Mutations in a minibinder directed at RimM

The target was the ribosome maturation factor RimM from Slackia.

Target sequence: MTRRWADVAELIATQGLKGRLVARSVRGLPFLLHEGLTVHFVPPTLDGPRTASVRSVQHLGSQEYAVQFSGVSKRDTAELLTGSHCLVARADLPDDFEDIVRSSAEYLSGFLVVDEVLGDIGTISDVREMPAQDLLVVTAPGGEVLVPFVEDFIVEFDDAERVLYMDLPDGLVDPGVLDESSEKEDA

Starting binder sequence: PTLEERLRAYQREFDAQVRRGAPREDWVNLFMDVYELLDEARAAGSPVTPAARELLGRVHAQLQ

Structure prediction before any mutation:
Amino acid sequence: MTRRWADVAELIATQGLKGRLVARSVRGLPFLLHEGLTVHFVPPTLDGPRTASVRSVQHLGSQEYAVQFSGVSKRDTAELLTGSHCLVARADLPDDFEDIVRSSAEYLSGFLVVDEVLGDIGTISDVREMPAQDLLVVTAPGGEVLVPFVEDFIVEFDDAERVLYMDLPDGLVDPGVLDESSEKEDA
Amino acid sequence: PTLEERLRAYQREFDAQVRRGAPREDWVNLFMDVYELLDEARAAGSPVTPAARELLGRVHAQLQ
């Protein structure tokens, strides 16, 4: 699960003539590049830098950020990096980085939710952000089920098999929604 | 471990990642491991440098 390196951003375009690059987070992550952070560019370019430090970050709007990297002071140098990803050592990321990844809708979509009592509930199709708590939108045979995404209900993530094991309160999920016989109502 | 031992271990890991259909994050981490090996091999003038460069190219192809 824990890896030495994380892919946190893609460099999608140059900006201006002084080597700034437009960056966007990957996989629905928040934007994690900040001043002083060391990044490795993958794939490396033949004539471009292989590593750099972040000198400045400016939010451009939406999910795009202008980034100035050490040693990247001209557009020609910056153009070599377009299409590359920024890798950061896991040790340089927040302690809760894995939890940040696991809470994103892009990561969770497709996970099977399995309850300790009820068994298979269904597949996550979305995460609905709410003020008090986020809700998993789970597709079950009998319809959509909303499941609170809170630590107290989470037993285990199986990232390899894409299964989220949960211990849901009694009555949260109607067992009838899990029954294939609910699909027998043709009219 | 010697540079040669590391090269063989990464070659075995490459084959394992192909067999299991490894996710992108595994390929990215292997890329960085082989990249570090190549840098060390070049600095030391090691005879493993050509093979390390070849392995890096193969890992790079998996990231395409």
């Amino acid at each position: 699960m824990t890896r030495r390196w994380a892919d946190v951003a893609e460099l999608i375009a140059t900006q201006g003539l002084k080597g700034r690059l437009v960056a966007r987070s990957v996989r629905g992550l928040p934007f994690l590049l900040h001043e002083g952070l060391t990044v490795h560019f993958v794939p490396p370019t033949l004539d471009g830098p292989r590593t750099a430090s972040v000198r400045s970050v400016q939010h451009l709007g939406s999910q795009e950020y202008a980034v100035q990297f050490s040693g990247v002071s001209k557009r020609d140098t910056a153009e070599l990096l377009t299409g590359s990803h920024c890798l950061v050592a896991r040790a340089d990321l927040p302690d809760d980085f894995e939890d940040i990844v696991r809470s994103s809708a892009e990561y969770l979509s497709g996970f099977l939710v399995v309850d300790e009592v009820l068994g298979d509930i269904g597949t996550i199709s979305d995460v609905r952000e709410m003020p008090a708590q986020d809700l998993l939108v789970v597709t079950a045979p009998g319809g959509e089920v909303l499941v609170p995404f809170v630590e107290d209900f989470i037993v285990e993530f199986d990232d390899a098999e894409r299964v989220l094991y949960m211990d849901l309160p009694d009555g949260l999920v109607d067992p009838g929604v899990l029954d294939e016989s609910s699909e027998k109502e043709d009219a | 471990p010697t540079l040669e031992e590391r090269l063989r271990a990464y070659q075995r890991e490459f084959d394992a990642q192909v067999r299991r259909g490894a996710p992108r994050e595994d390929w990215v981490n292997l890329f960085m491991d082989v990249y570090e090996l190549l840098d060390e091999a070049r600095a030391a003038g090691s005879p493993v440098t050509p093979a390390a460069r070849e392995l890096l190219g193969r890992v790079h192809a998996q990231l395409q």

All structures and binding outcomes described here were predicted computationally, not measured.

1. The E25R mutation seemed to hurt predicted binding compared with the starting design, which served as the reference. Glu25, on the binder's second helix, had rested against target Arg3 and formed a salt bridge with target Arg27. The mutant could not be placed reliably, plausibly because those arginines repelled the new positive charge, and it was discarded.

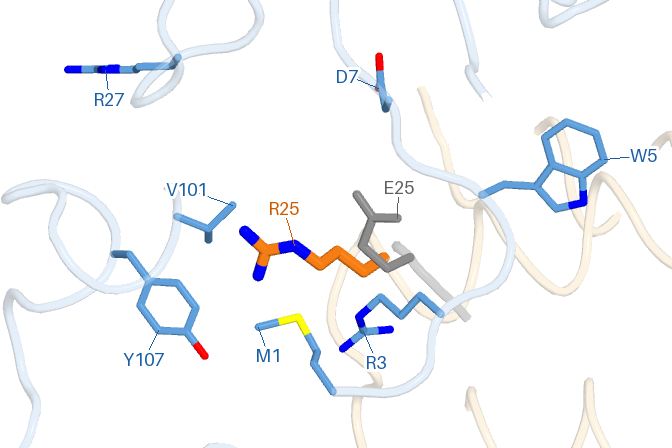
E25R is shown with the old side chain in gray, the new one in orange and target residues, including Arg3, Asp7 and Arg27, in blue. Only one of the repeated predictions is pictured each time, with dashes for its possible hydrogen bonds; some don't hold up in repeat predictions, and the text doesn't count them.

2. Relative to the reference, the D26Y and D39Y mutant was predicted to bind worse and was set aside. These second-helix aspartates had paired with target Arg3 and Arg50, respectively. Neutral tyrosines cannot form such salt bridges, which may explain why no dependable binding arrangement emerged.

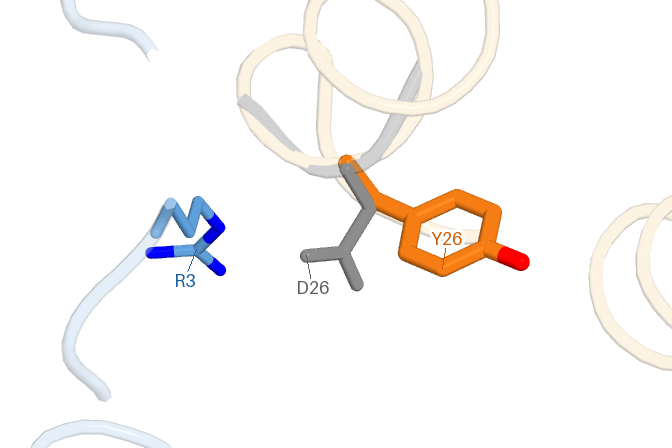
D26Y is shown beside target Arg3, with the mutant laid onto the reference pose.

3. Swapping in L3F and Y35K left predicted binding about the same, and the reference was kept. Binder position 3, on the first helix, made no lasting target contact with either side chain. Binder Tyr35 had lain against target Pro44 and Arg50, hydrogen bonding to the latter. Lysine put a like charge near that arginine, which also lost its salt bridge to binder Asp39, suggesting that this region tolerated change.

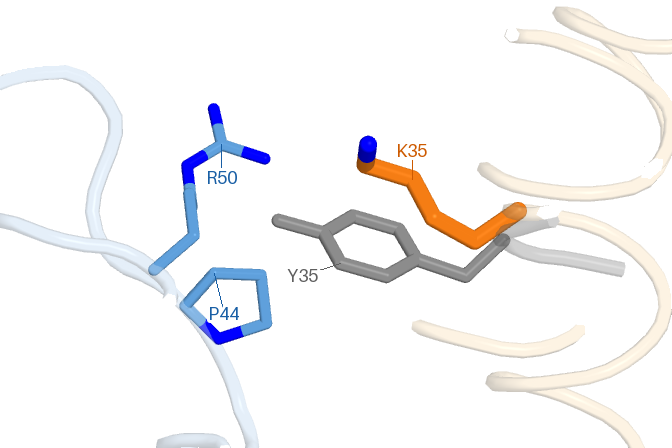
Y35K is shown with target Pro44 and Arg50.

4. Together, M32A and Y35F appeared to harm predicted binding and were dropped. Binder Met32 had nestled against target Trp5, His40 and Leu87, which alanine would struggle to reach, while phenylalanine lacked the hydroxyl for bonding to target Arg50. The mutant's placement was uncertain. Since position 35 had tolerated lysine, losing methionine was the likelier cause.

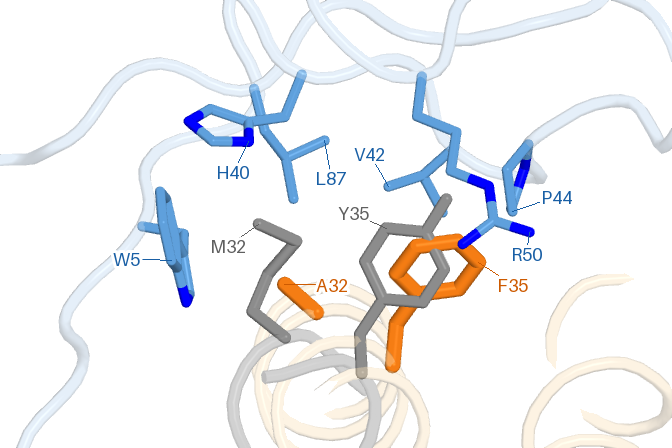
M32A and Y35F are shown with target Trp5, His40, Val42, Pro44, Arg50 and Leu87.

5. Compared with the reference, the R24D and D39Q mutant was expected to bind worse and was not retained. Binder Arg24 and Asp39 had formed salt bridges with target Asp7 and Arg50, respectively. No convincing complex was obtained, perhaps because one mutation set two acids together while the other removed a complementary charge.

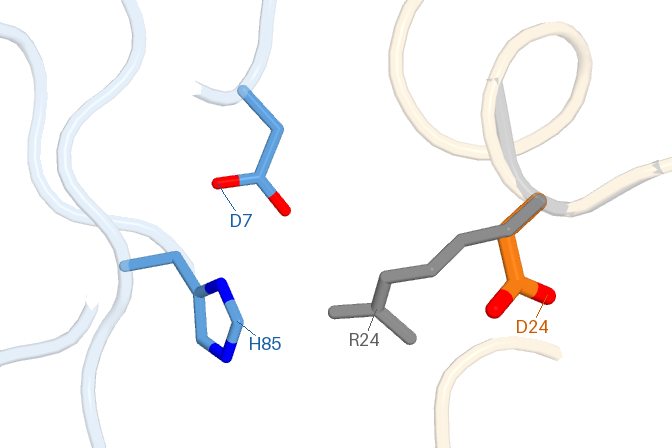
R24D is shown near target Asp7 and His85, with the mutant laid onto the reference pose.

6. Introducing V28L and Y35Q made predicted binding far stronger, and this mutant became the reference. On the second helix, Val28 had touched only target Leu87, whereas the longer leucine also reached Asp7 and Val42. Binder Gln35 kept a hydrogen bond to target Arg50 but no longer met Pro44. Elsewhere, binder Glu25 gained a salt bridge to target Arg3 and contact with Asp7, binder Met32 reached target Val42, and binder Arg24 lost its bridge to target Asp7. Fuller hydrophobic packing was a plausible explanation, although neither mutation was tested alone.

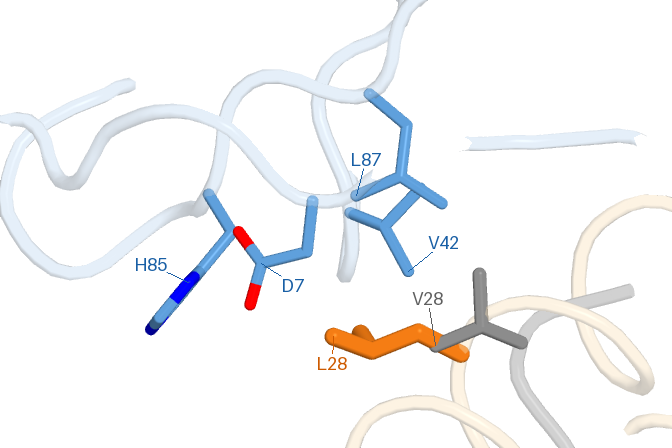
V28L is shown with target Asp7, Val42, His85 and Leu87.

7. The E25R and D39A pair seemed to hurt predicted binding severely and was rejected. Binder Glu25 had bridged target Arg3 and Arg27 and hydrogen bonded to the backbone of Asp7; arginine instead brought positive charge close to Arg3. Binder Ala39 lost the salt bridge to target Arg50. The earlier result for E25R alone suggested that charge reversal contributed.

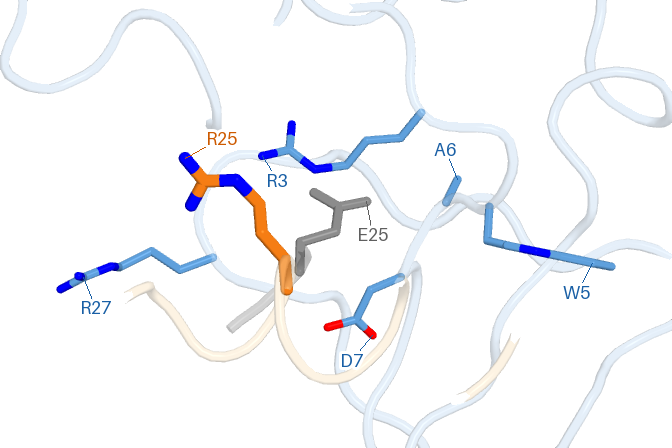
E25R is shown with target Arg3, Trp5, Ala6, Asp7 and Arg27.

8. Against the reference, the E25Y and L28I mutant was computed to bind far worse and was abandoned. It had no well-defined position on the target, so its contacts could not be read. Tyrosine removed the charge that had paired with target Arg3 and Arg27, and isoleucine, branching nearer the backbone, may have fitted target Val42 and Leu87 less well.

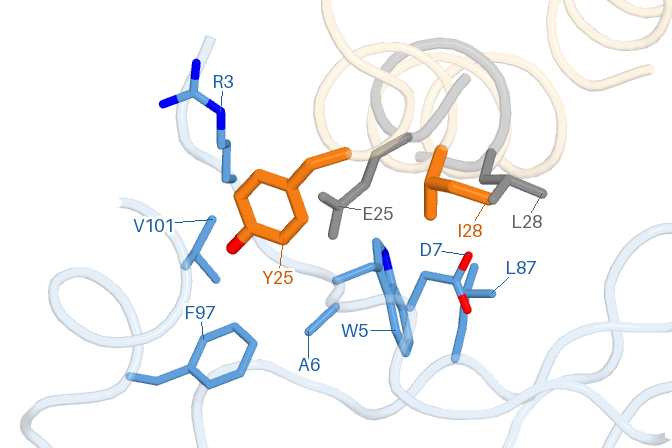
E25Y and L28I are shown with target residues including Arg3, Trp5, Asp7 and Leu87.

9. Substituting E13L and R20M gave a stronger predicted binder, which became the reference. Both positions lay on the first helix. Binder Glu13 had leaned on target Met1, but Leu13 made no persistent target contact, nor did either residue at binder position 20. The contacts did not explain the gain.

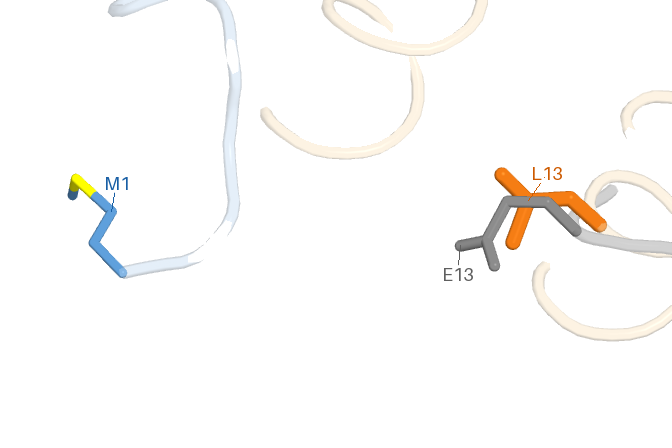
E13L is shown with target Met1.

10. The D26L and N29L mutations appeared to damage predicted binding greatly and were not kept. Binder Leu26 only grazed target Arg3, with which aspartate had formed a salt bridge. Leu29, also on the second helix, still lay against target Arg3 and Trp5 but lacked asparagine's hydrogen bond to the Trp5 backbone. Binder Glu25 also lost its bridge to target Arg3, so leaving that arginine without acidic partners may have been costly.

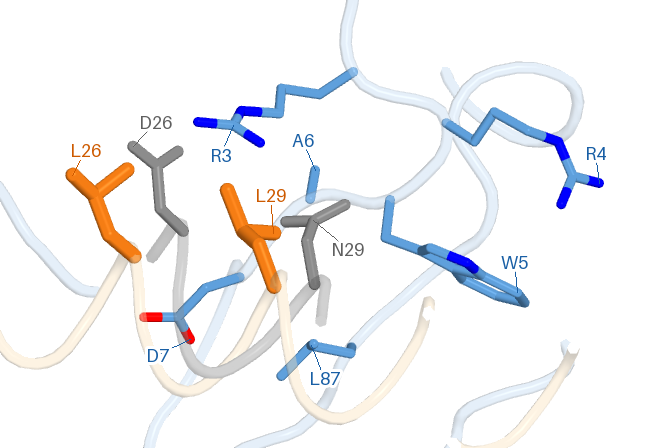
N29L and D26L are shown with target residues including Arg3, Arg4 and Trp5.

11. Relative to the reference, N29V was predicted to bind better, and it was carried forward. Valine preserved the packing against target Arg3 and Trp5 while giving up the backbone hydrogen bond, which was apparently dispensable. Binder Glu36 gained a hydrogen bond to target Trp5, and binder Glu25 shifted its packing from target Arg3 and Asp7 to Arg27 while keeping its salt bridges. A compact nonpolar side chain probably suited the surface beside the tryptophan.

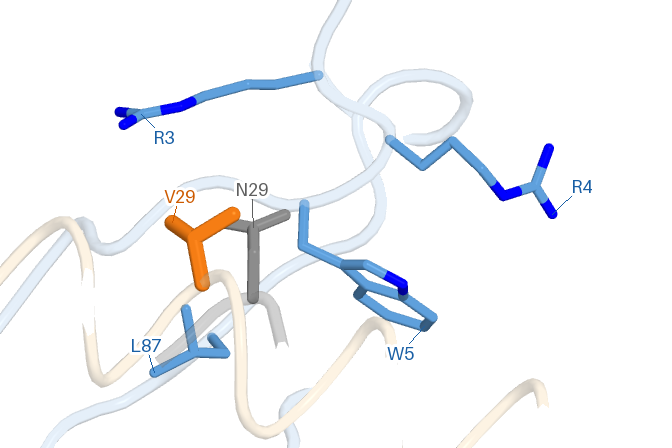
N29V is shown with target Arg3, Arg4, Trp5 and Leu87.

12. Swapping in R24M produced an about equally good predicted binder, so the reference stood. Binder Arg24 had by now only brushed target Pro43 and His85. Methionine settled against that histidine without evident benefit, suggesting a peripheral role for this position.

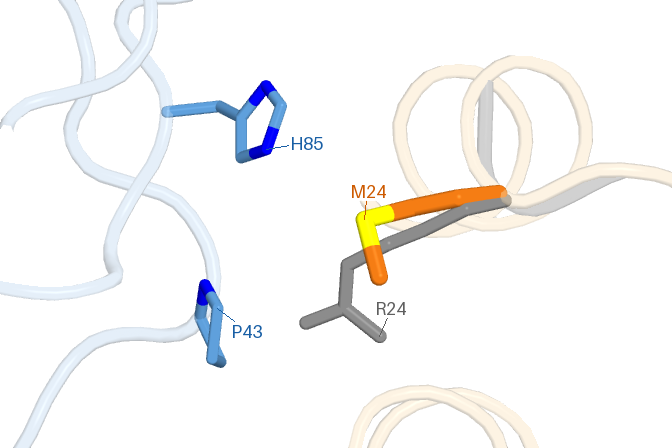
R24M is shown with target Pro43 and His85.

13. Combining D26A and L63Y seemed to hurt modelled binding badly, and neither was adopted. Binder Ala26 lost the salt bridge to target Arg3, while Tyr63, on the third helix, touched target Pro43 as leucine had. The bridge from binder Glu25 to target Arg27 and the hydrogen bond from binder Glu36 to target Trp5 also disappeared. These losses presumably outweighed a regained bridge between binder Asp39 and target Arg50.

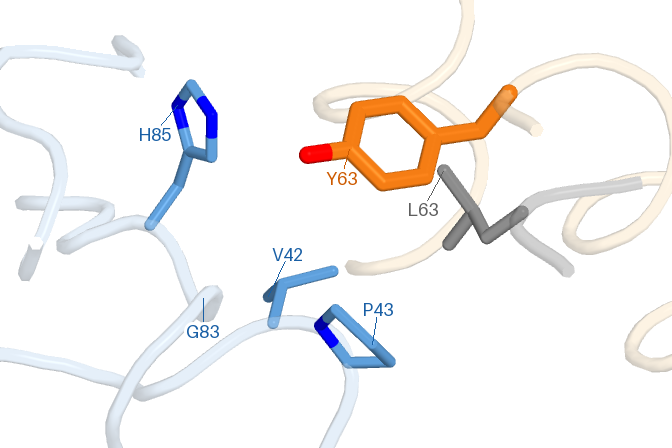
L63Y is shown with target Val42, Pro43, Gly83 and His85.

14. Compared with the reference, the V29E and F31W mutant was expected to bind far worse and was discarded. Binder Glu29 hydrogen bonded to the backbone of target Arg4 and Trp5 but lost valine's packing against Trp5. Trp31, on the second helix, met target Val42 and Pro44 as phenylalanine had. Binder Leu28 and Met32 lost touch with target His85 and Val42, respectively, so the larger side chains may have disturbed neighbouring packing.

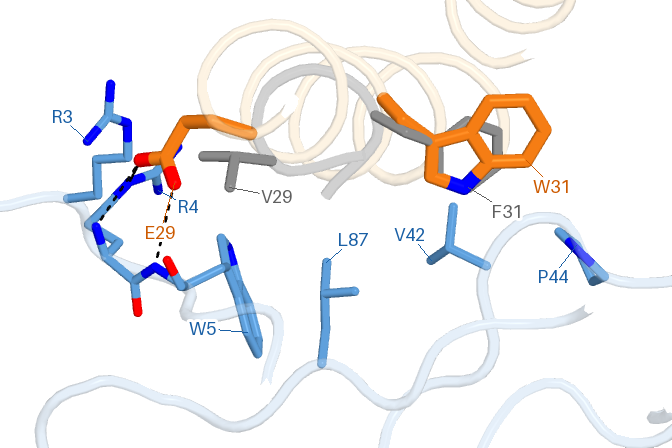
V29E and F31W are shown with target Arg3, Arg4, Trp5, Val42, Pro44 and Leu87.

15. Introducing L28W and E36Q left a far weaker predicted binder, which was set aside. Binder Leu28 had fitted among target Asp7, Val42, His85 and Leu87, where tryptophan was possibly too bulky. Glutamine could not preserve the salt bridge from binder Glu36 to target Arg4. Without a trustworthy model of the complex, both explanations remained tentative.

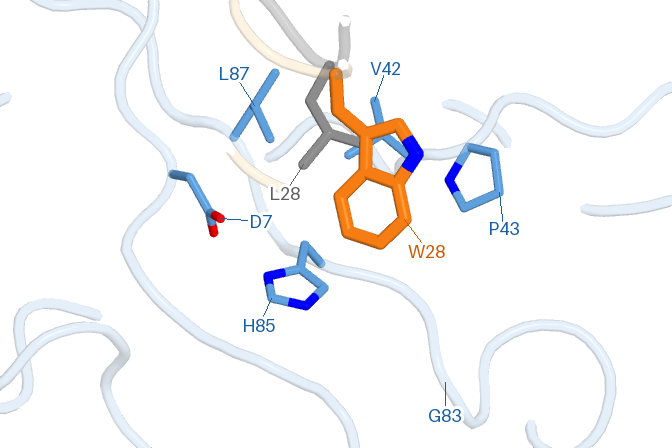
L28W is shown with target residues including Asp7, Val42, His85 and Leu87.

16. The L28M and V29Q pair appeared to weaken predicted binding sharply and was dropped. Binder Met28 touched the same target residues as leucine, and Gln29 still lay against target Arg3 and Trp5, adding a backbone hydrogen bond to the latter. These local contacts explained little. Elsewhere, binder Glu25 parted from target Arg27, which may have mattered, and binder Asp33 replaced Glu36 in hydrogen bonding to target Trp5.

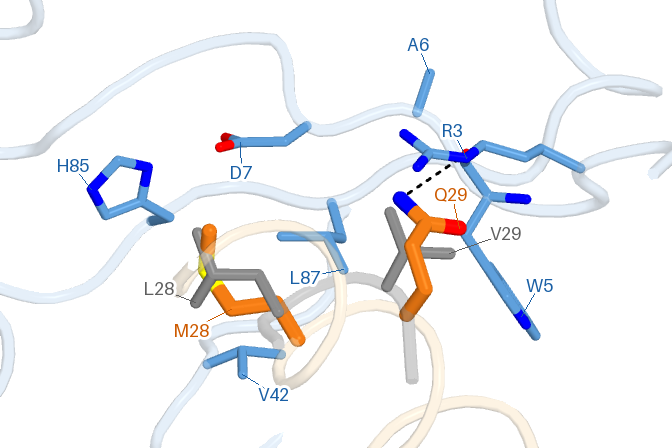
L28M and V29Q are shown with target residues including Arg3, Trp5, Val42 and Leu87.

17. Relative to the reference, the E25T and M32V mutant was predicted to bind worse and was not retained. Binder Thr25 hydrogen bonded to target Asp7 and Arg27 in place of glutamate's salt bridges to Arg3 and Arg27. The shorter binder Val32 still touched target Trp5 and Leu87 but no longer His40 or Val42. Lost charge, lost reach or both could have been responsible.

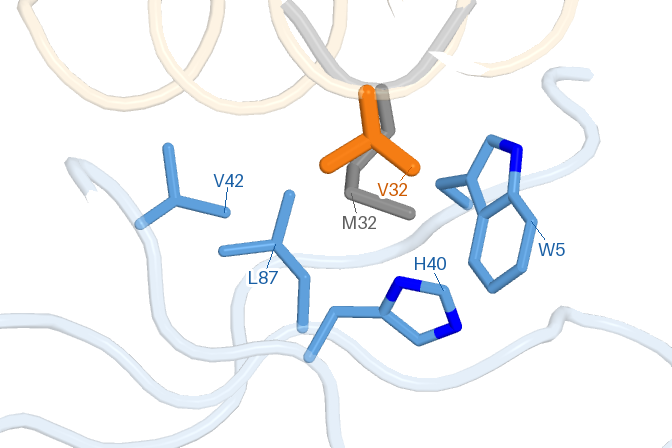
M32V is shown with target Trp5, His40, Val42 and Leu87.

The best design was mutant 11, which carried E13L, R20M, V28L, N29V and Y35Q. Its interface was modelled with confidence, and it was predicted to bind far better than the starting design.

Final binder sequence: PTLEERLRAYQRLFDAQVRMGAPREDWLVLFMDVQELLDEARAAGSPVTPAARELLGRVHAQLQ

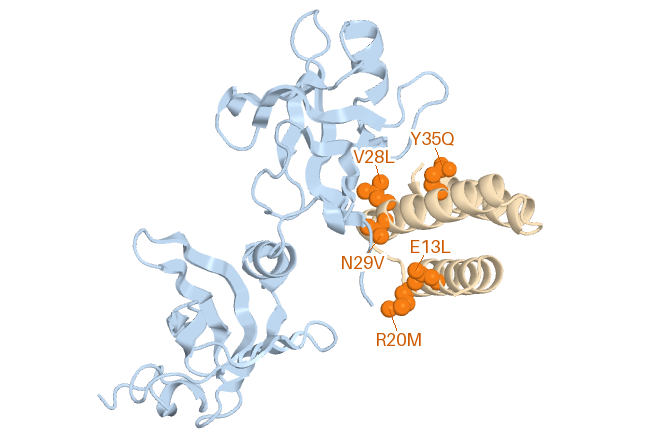
The whole final complex is shown with the target in pale blue, the binder in pale orange and the side chains that differ from the start as orange spheres.

Overall, the predictions favored a second helix that laid moderately sized hydrophobic side chains across the target's strands. Binder Leu28 and Met32 together covered target Trp5, His40, Val42, His85 and Leu87. Binder Val29, the only mutation shown to help on its own, sat against target Arg3 and Trp5. Binder Phe31 met target Val42 and Pro44, and Leu63 on the third helix added contact with target Pro43.

Around this patch, the predictions favored acids facing the target's loop arginines: binder Glu25 for Arg3 and Arg27, Asp26 for Arg3, and Glu36 for Arg4. Binder positions 24 and 35 were more permissive, and a salt bridge to target Arg50 appeared unnecessary. The clearest thing to avoid was positive charge at binder position 25. With less certainty, because the mutations came in pairs, the predictions also disfavored neutralizing those acids, shortening Met32, replacing Leu28 with isoleucine, methionine or tryptophan, and exchanging Val29 for a longer polar side chain.